User: The target is an Rrf2 family protein from Actinomycetota, possibly just one domain of it, and the binder is a 92-residue minibinder.

Target sequence: MATPTNTRFAVAVHVLTYLASCAAAGRTTPVSSDELAASTAVNPVHVRKVLGPLRTAGLVRSRPGAHGGWELAADPGVVNLAQVWQLLQGDDPVLGIHGPNPACPVGASIQGVLTDLDRRVAKAVLAELEGITLNDVLDDSGFDPADVAGLLP

Starting binder: PLYIEEGTEEYADVWVMRNDLASLVKRLEKARAEGDEELEEEVMEEFEEYMEDEEERELFEKTVEYFSQDPEYRELAEKFKRLYAIYEARRQ

This is the structural model for those sequences.
Amino acid sequence: MATPTNTRFAVAVHVLTYLASCAAAGRTTPVSSDELAASTAVNPVHVRKVLGPLRTAGLVRSRPGAHGGWELAADPGVVNLAQVWQLLQGDDPVLGIHGPNPACPVGASIQGVLTDLDRRVAKAVLAELEGITLNDVLDDSGFDPADVAGLLP
Amino acid sequence: PLYIEEGTEEYADVWVMRNDLASLVKRLEKARAEGDEELEEEVMEEFEEYMEDEEERELFEKTVEYFSQDPEYRELAEKFKRLYAIYEARRQ
């Protein structure tokens, strides 16, 4: 892996795209964690950990009941990938910064340098992602709504 | 008795957790009935992920308490308790 990126971001984009595709196909029933796990090849507990931040931000909604599950709660033409990245990355460093010894003069000095470098890389990532909406992801995937309709019940 | 207001995110949370746990229990029961040790290990590793996260563990406890009070789901909630007992035994 050349650049340390939170793998939760890719799973989040996948989940959002799946939910958006279901909505575009006219599906009215919530999507279970098991169905999302099958699509992402990530177990349901990991999918749920990705869904939490997305729900808190209002991008997805959970529905109660034995037949409950998840659905898209935001406009896929408005949601951009920088928004998603910030939710899943938070304040976590992109560069995987070690914990230098602060009692060492070099350790204390390099921590500030590495933190600044990480901030600059994170800014570049956000700038790139701000221009990409969830609809752009759908369009780039070559998705045919008729093909997704065959995945409904 | 634990009260959770319908229409809140907390209410949706316990239902999502209940559905996820029901799936885990069903898979565990299948694994044990068939002697499928690999599936059993997979199920228990997934449950361990819930228990290692403080917020998920707290939601698990709330979910078990909430559904233990409901006659319709009391038997299922007992299965969640047994799942937890298996997890605890594996840690010793």
């Amino acid at each position: 892996m050349a650049t340390p990126t939170n793998t939760r971001f890719a799973v989040a984009v996948h989940v959002l795209t799946y939910l958006a595709s279901c909505a575009a196909a006219g599906r009215t029933t919530p999507v279970s964690s098991d169905e999302l796990a099958a699509s992402t090849a990530v177990n349901p507990v990991h999918v749920r950990k990705v869904l939490g931040p997305l729900r808190t931000a209002g991008l997805v909604r959970s529905r109660p009941g034995a037949h409950g599950g998840w659905e898209l709660a935001a406009d896929p033409g408005v949601v951009n990938l920088a928004q998603v990245w910030q939710l899943l990355q938070g304040d976590d460093p992109v560069l995987g910064i070690h914990g230098p010894n602060p009692a060492c003069p070099v350790g204390a000095s390099i921590q500030g340098v590495l933190t600044d470098l990480d901030r600059r890389v994170a800014k570049a990532v956000l700038a790139e992602l701000e221009g990409i909406t969830l609809n752009d992801v759908l369009d780039d995937s070559g998705f045919d709504p008729a093909d997704v309709a065959g995945l409904l019940p | 008795p634990l009260y959770i207001e319908e229409g809140t995110e907390e209410y949706a949370d316990v239902w999502v957790m209940r559905n996820d746990l029901a799936s885990l229990v069903k898979r565990l029961e299948k694994a044990r009935a068939e002697g499928d040790e690999e599936l059993e290990e997979e199920v228990m590793e997934e449950f361990e992920e819930y228990m290692e996260d403080e917020e998920e563990r707290e939601l698990f406890e709330k979910t078990v308490e909430y559904f233990s009070q409901d006659p319709e789901y009391r038997e299922l909630a007992e299965k969640f308790k047994r799942l937890y007992a298996i997890y605890e035994a594996r840690r010793q």

What does the site look like?

Reply: The target's helices present S33, D34, V45, H46 and the basic residues R48, K49 and R55. Beside them are S62 and W70, on strands joined by a loop that includes P64, G65 and A66. The binder's first helix supplies most of the starting contacts, with others from its second and third helices and the loop between them. Every structure and effect here is computed, from a model's assessment of the predicted interface, and none is measured.

User: What does A12Q do? The binder's A12, in the first helix, rests against the target's S62.

Reply: Predicted affinity increases. Glutamine keeps the S62 contact and reaches the target's R55, to which it hydrogen-bonds. A longer, polar side chain probably makes use of partners that alanine cannot reach. This mutant becomes the current lead.

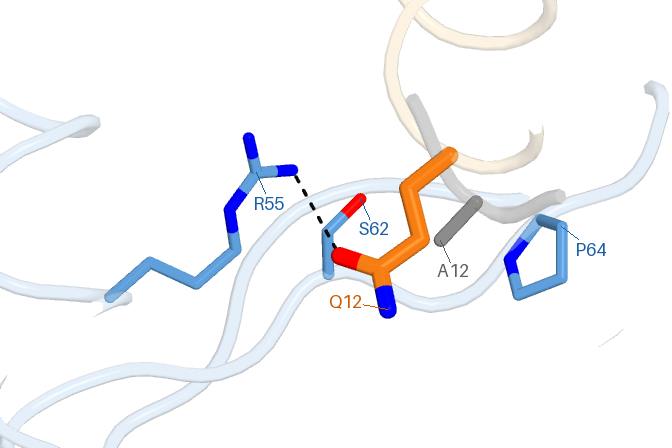
A12Q with the target's R55, S62 and P64, showing the old side chain in gray, the new one in orange and target residues in blue. Here and below, any dashes link polar atoms that lie close in one sampled model; the text counts only contacts that most of the models share.

User: In the same helix, the binder's E9 forms a salt bridge with the target's R55 and a hydrogen bond with its T56. How does E9D fare?

Reply: It gives a predicted loss. Aspartate has the same charge but is one carbon shorter, and here it only grazes R55, making neither bond. The acid seems to fall short of its partners in this pose, so E9 stays.

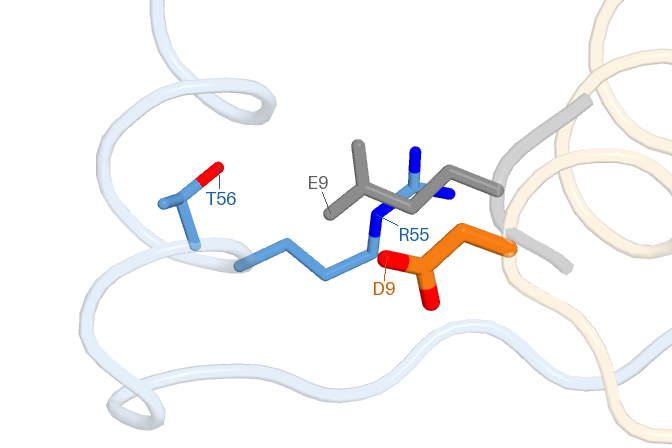
E9D beside the target's R55 and T56.

User: And E9W, in place of that same glutamate that bonds to the target's R55 and T56?

Reply: Predicted affinity decreases. Tryptophan lies against both residues but supplies neither the salt bridge nor the hydrogen bond. Together with the aspartate result, this suggests that the position benefits from a charge that actually reaches R55, and that bulk is no substitute.

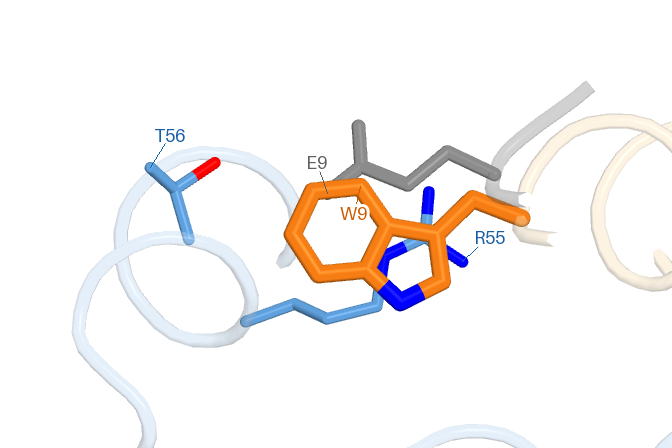
E9W with the target's R55 and T56.

User: The binder's Y11, also in the first helix, leans on the target's P64. What happens with Y11L?

Reply: The result is a predicted loss. Leucine makes no lasting contact with the target. Aromatic rings stack well against proline, and a shorter, branched side chain probably cannot offer that surface. The lead keeps Y11.

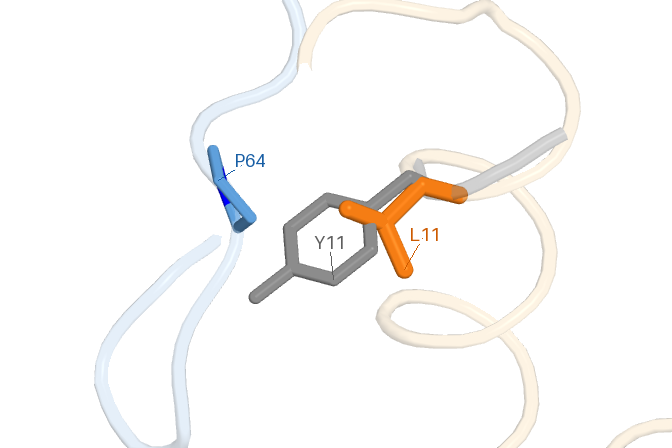
Y11L near the target's P64.

User: In the binder's third helix, E56 forms a salt bridge with the target's R48. What about E56Q?

Reply: Predicted affinity goes down, and the mutation is dropped. Glutamine only brushes R48, and the binder's neighbouring E55 loses its salt bridge to the target's K49. Since glutamine is close to glutamate in size and shape, the missing charge is the likely cause.

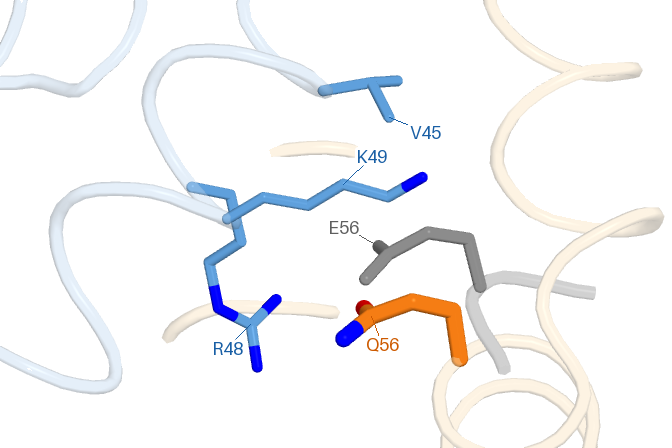
E56Q with the target's V45, R48 and K49.

User: Back in the first helix, the binder's V16 sits against the target's R48 and W70. How does V16N compare?

Reply: It brings a predicted gain. Asparagine still touches W70 and hydrogen-bonds to the target's S62, though the R48 contact goes. Further along the helix, the binder's D20 gains a hydrogen bond to the backbone of the target's D34, and the binder's R27 forms a salt bridge with that same aspartate. A small amide may suit this partly polar spot better than valine, or let the helix settle more favorably. The current lead is now A12Q+V16N.

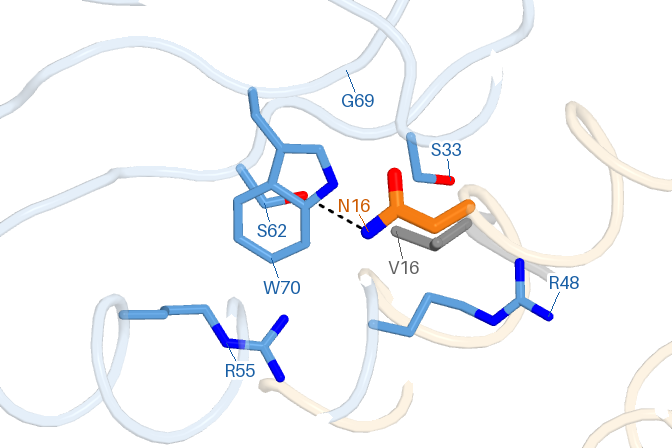
V16N among the target's S33, R48, R55, S62, G69 and W70.

User: The binder's S23, later in that helix, hydrogen-bonds to the target's D34. What is the effect of S23F?

Reply: Predicted affinity decreases. Phenylalanine touches D34 but cannot hydrogen-bond to it. The bonds that the binder's D20 and R27 make to D34 also disappear, leaving D20 close to a like charge. The bulky ring probably disrupts a polar network that serine fits into, so S23 remains.

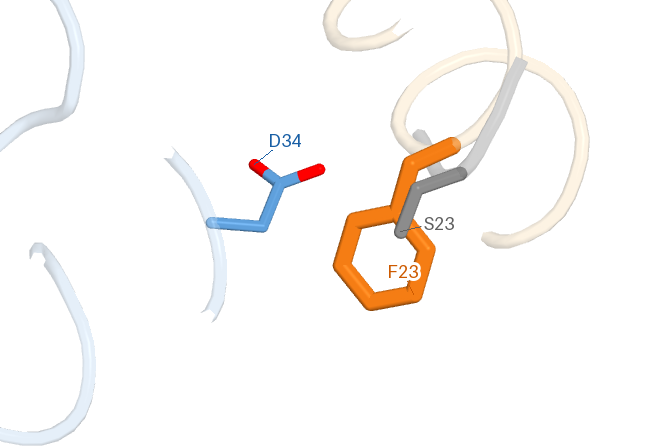
S23F next to the target's D34.

User: What about W15L? The binder's W15, in the first helix, lies across the target's P64, G65 and A66.

Reply: The predicted loss is large. The model no longer places the binder with confidence, so there are no new contacts to interpret. Glycine leaves the loop's backbone exposed, and tryptophan's broad, flat ring is well suited to covering it. Leucine probably covers too little, and W15 is kept.

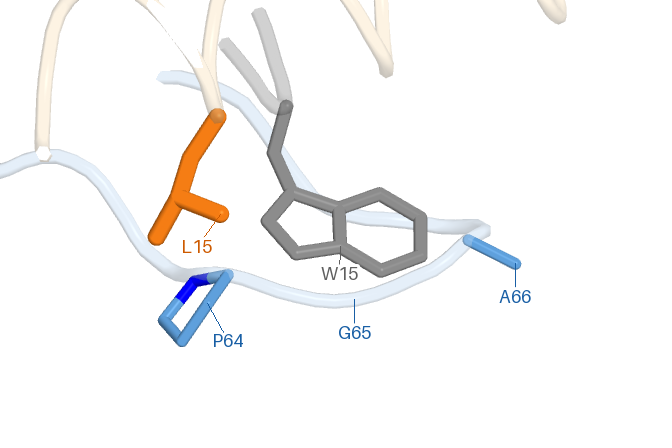
W15L with the target's P64, G65 and A66.

User: The binder's M17, in the same helix, has only a glancing contact with the target's R48. Does M17E change anything?

Reply: Predicted affinity is about the same, although glutamate does form a salt bridge with R48. That arginine already pairs with the binder's D20 and E56, so another acid may have little to add. The lead retains methionine.

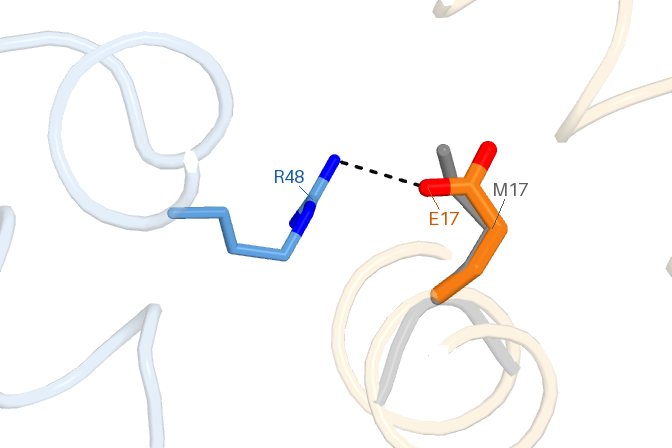
M17E beside the target's R48.

User: The binder's D13, another first-helix residue, forms a salt bridge with the target's R55. How does D13T do?

Reply: Predicted affinity decreases sharply, and no reliable bound arrangement emerges. Threonine removes the charge and puts a branch next to the helix backbone. The lost pairing with R55 is a plausible cause, but without a trustworthy structure that remains an inference. D13 stays.

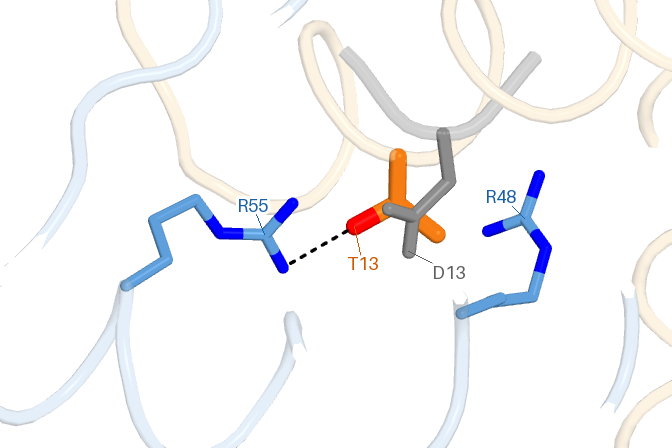
D13T with the target's R48 and R55.

User: In the current lead, the binder's Q12 hydrogen-bonds to the target's R55 and touches S62. What does Q12D do?

Reply: This one is a predicted gain. Aspartate gives up the R55 bond, hydrogen-bonds to the target's S62 and sits against P64. The binder's N16 trades its S62 and W70 contacts for a hydrogen bond to the backbone of the target's G69. Both polar residues tried at position 12 improve on alanine, and the shorter one may fit better against the strand and loop. The current lead becomes A12D+V16N, relative to the start.

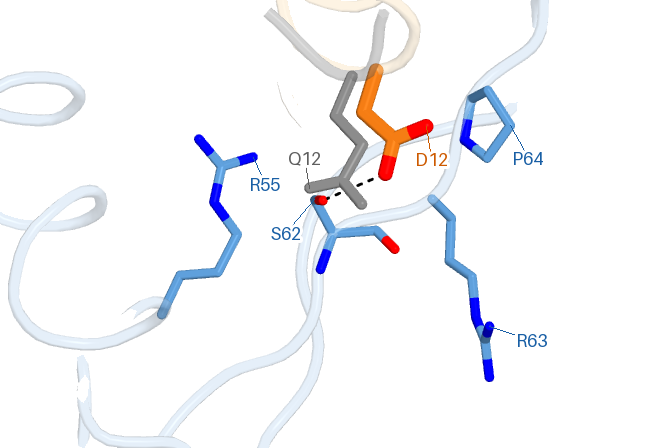
Q12D with the target's R55, S62, R63 and P64.

User: In this lead, the binder's M17 rests on the target's R48. What happens with M17L?

Reply: There is no clear change in predicted affinity. Leucine makes only slight contact with R48. With methionine, glutamate and leucine all performing similarly, this position seems to contribute little, and M17 is left in place.

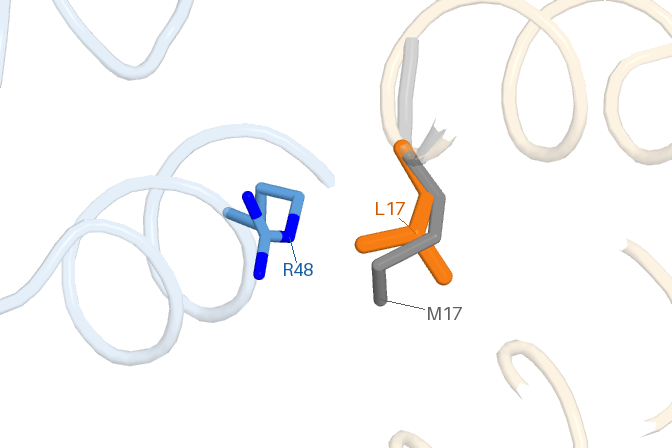
M17L near the target's R48.

User: And E58S? The binder's E58 is in the third helix and has no persistent contact with the target.

Reply: Predicted affinity holds steady. Serine does not engage the target either, which probably explains why removing this charge matters so little. The lead is unchanged.

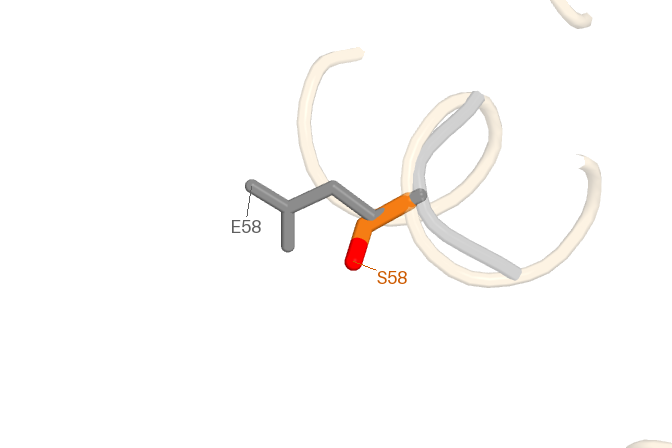
E58S, with no target residue close enough to be drawn.

User: The binder's E56 now touches the target's V45 as well as pairing with R48. How does E56V fare?

Reply: It produces a large predicted loss and is not kept. Valine has no stable contact with the target, and other parts of the interface shift. The binder's E46 picks up a salt bridge to R48, while its E9 loses the target's R55 and its D12 loses the hydrogen bond to S62. As with glutamine, the missing charge is a likely cause, and valine's short reach may compound it.

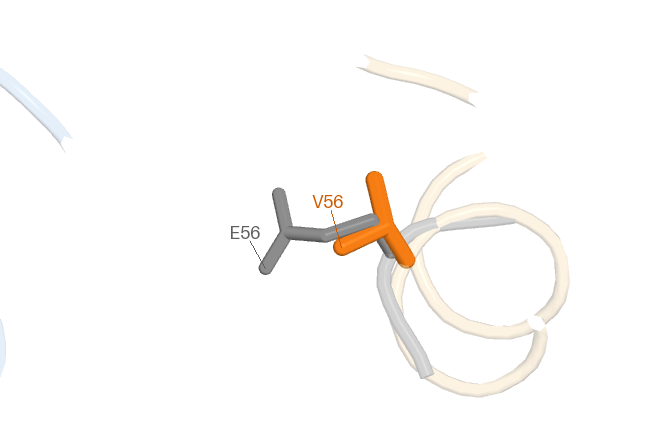
E56V, with the old binder laid onto the new pose and no target residue close enough to be drawn.

User: What about E9D on the current lead, where the binder's E9 lies against the target's R55 and forms a salt bridge with it?

Reply: Predicted affinity is essentially unchanged, so E9 stays. This time aspartate keeps both the contact and the salt bridge, and there is no hydrogen bond to the target's T56 to lose. The mutations since made at binder positions 12 and 16 may bring R55 within reach. The same mutation can have different effects in different backgrounds.

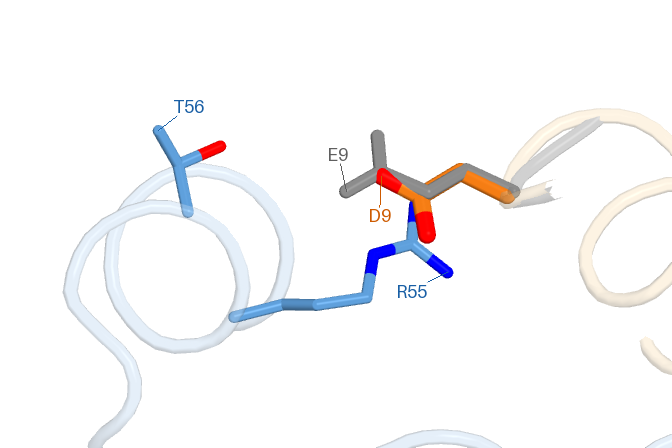
E9D on the A12D+V16N binder, with the target's R55 and T56.

User: Which design comes out best overall?

Reply: It is A12D+V16N, which has a confidently modelled interface and a large predicted gain over the start.

Final binder: PLYIEEGTEEYDDVWNMRNDLASLVKRLEKARAEGDEELEEEVMEEFEEYMEDEEERELFEKTVEYFSQDPEYRELAEKFKRLYAIYEARRQ

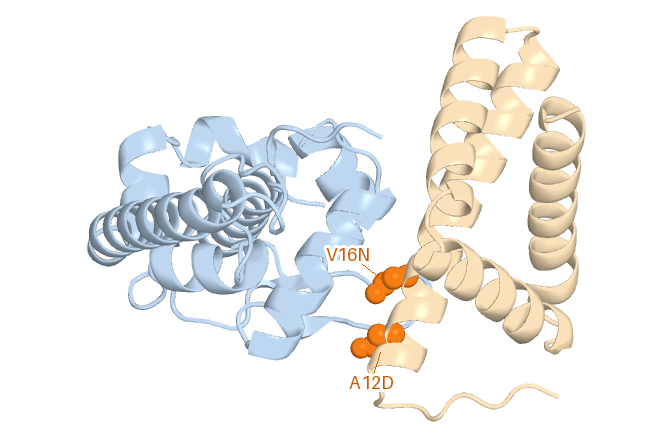
The whole final complex, with the target in pale blue, the binder in pale orange and the side chains that differ from the start as orange spheres.

User: So what does this target want from a binder?

Reply: The predictions favor acids that reach the target's arginines: binder D13 and an acid at position 9 for R55, and binder E56 for R48. They favor aromatic rings on the target's P64 to A66 loop, from Y11 and especially W15. Small polar side chains do best among those tried at binder positions 12 and 16, with aspartate bonding to the target's S62 and asparagine to the backbone of G69. Around the target's D34, they favor a small hydrogen-bonding residue at binder position 23, alongside D20 and R27.

They disfavor removing the charge at binder positions 9, 13 or 56, replacing either aromatic with leucine, and putting a bulky ring at 23. Binder positions 17 and 58 tolerate the changes tried, and an extra salt bridge to the already paired R48 brings no predicted benefit.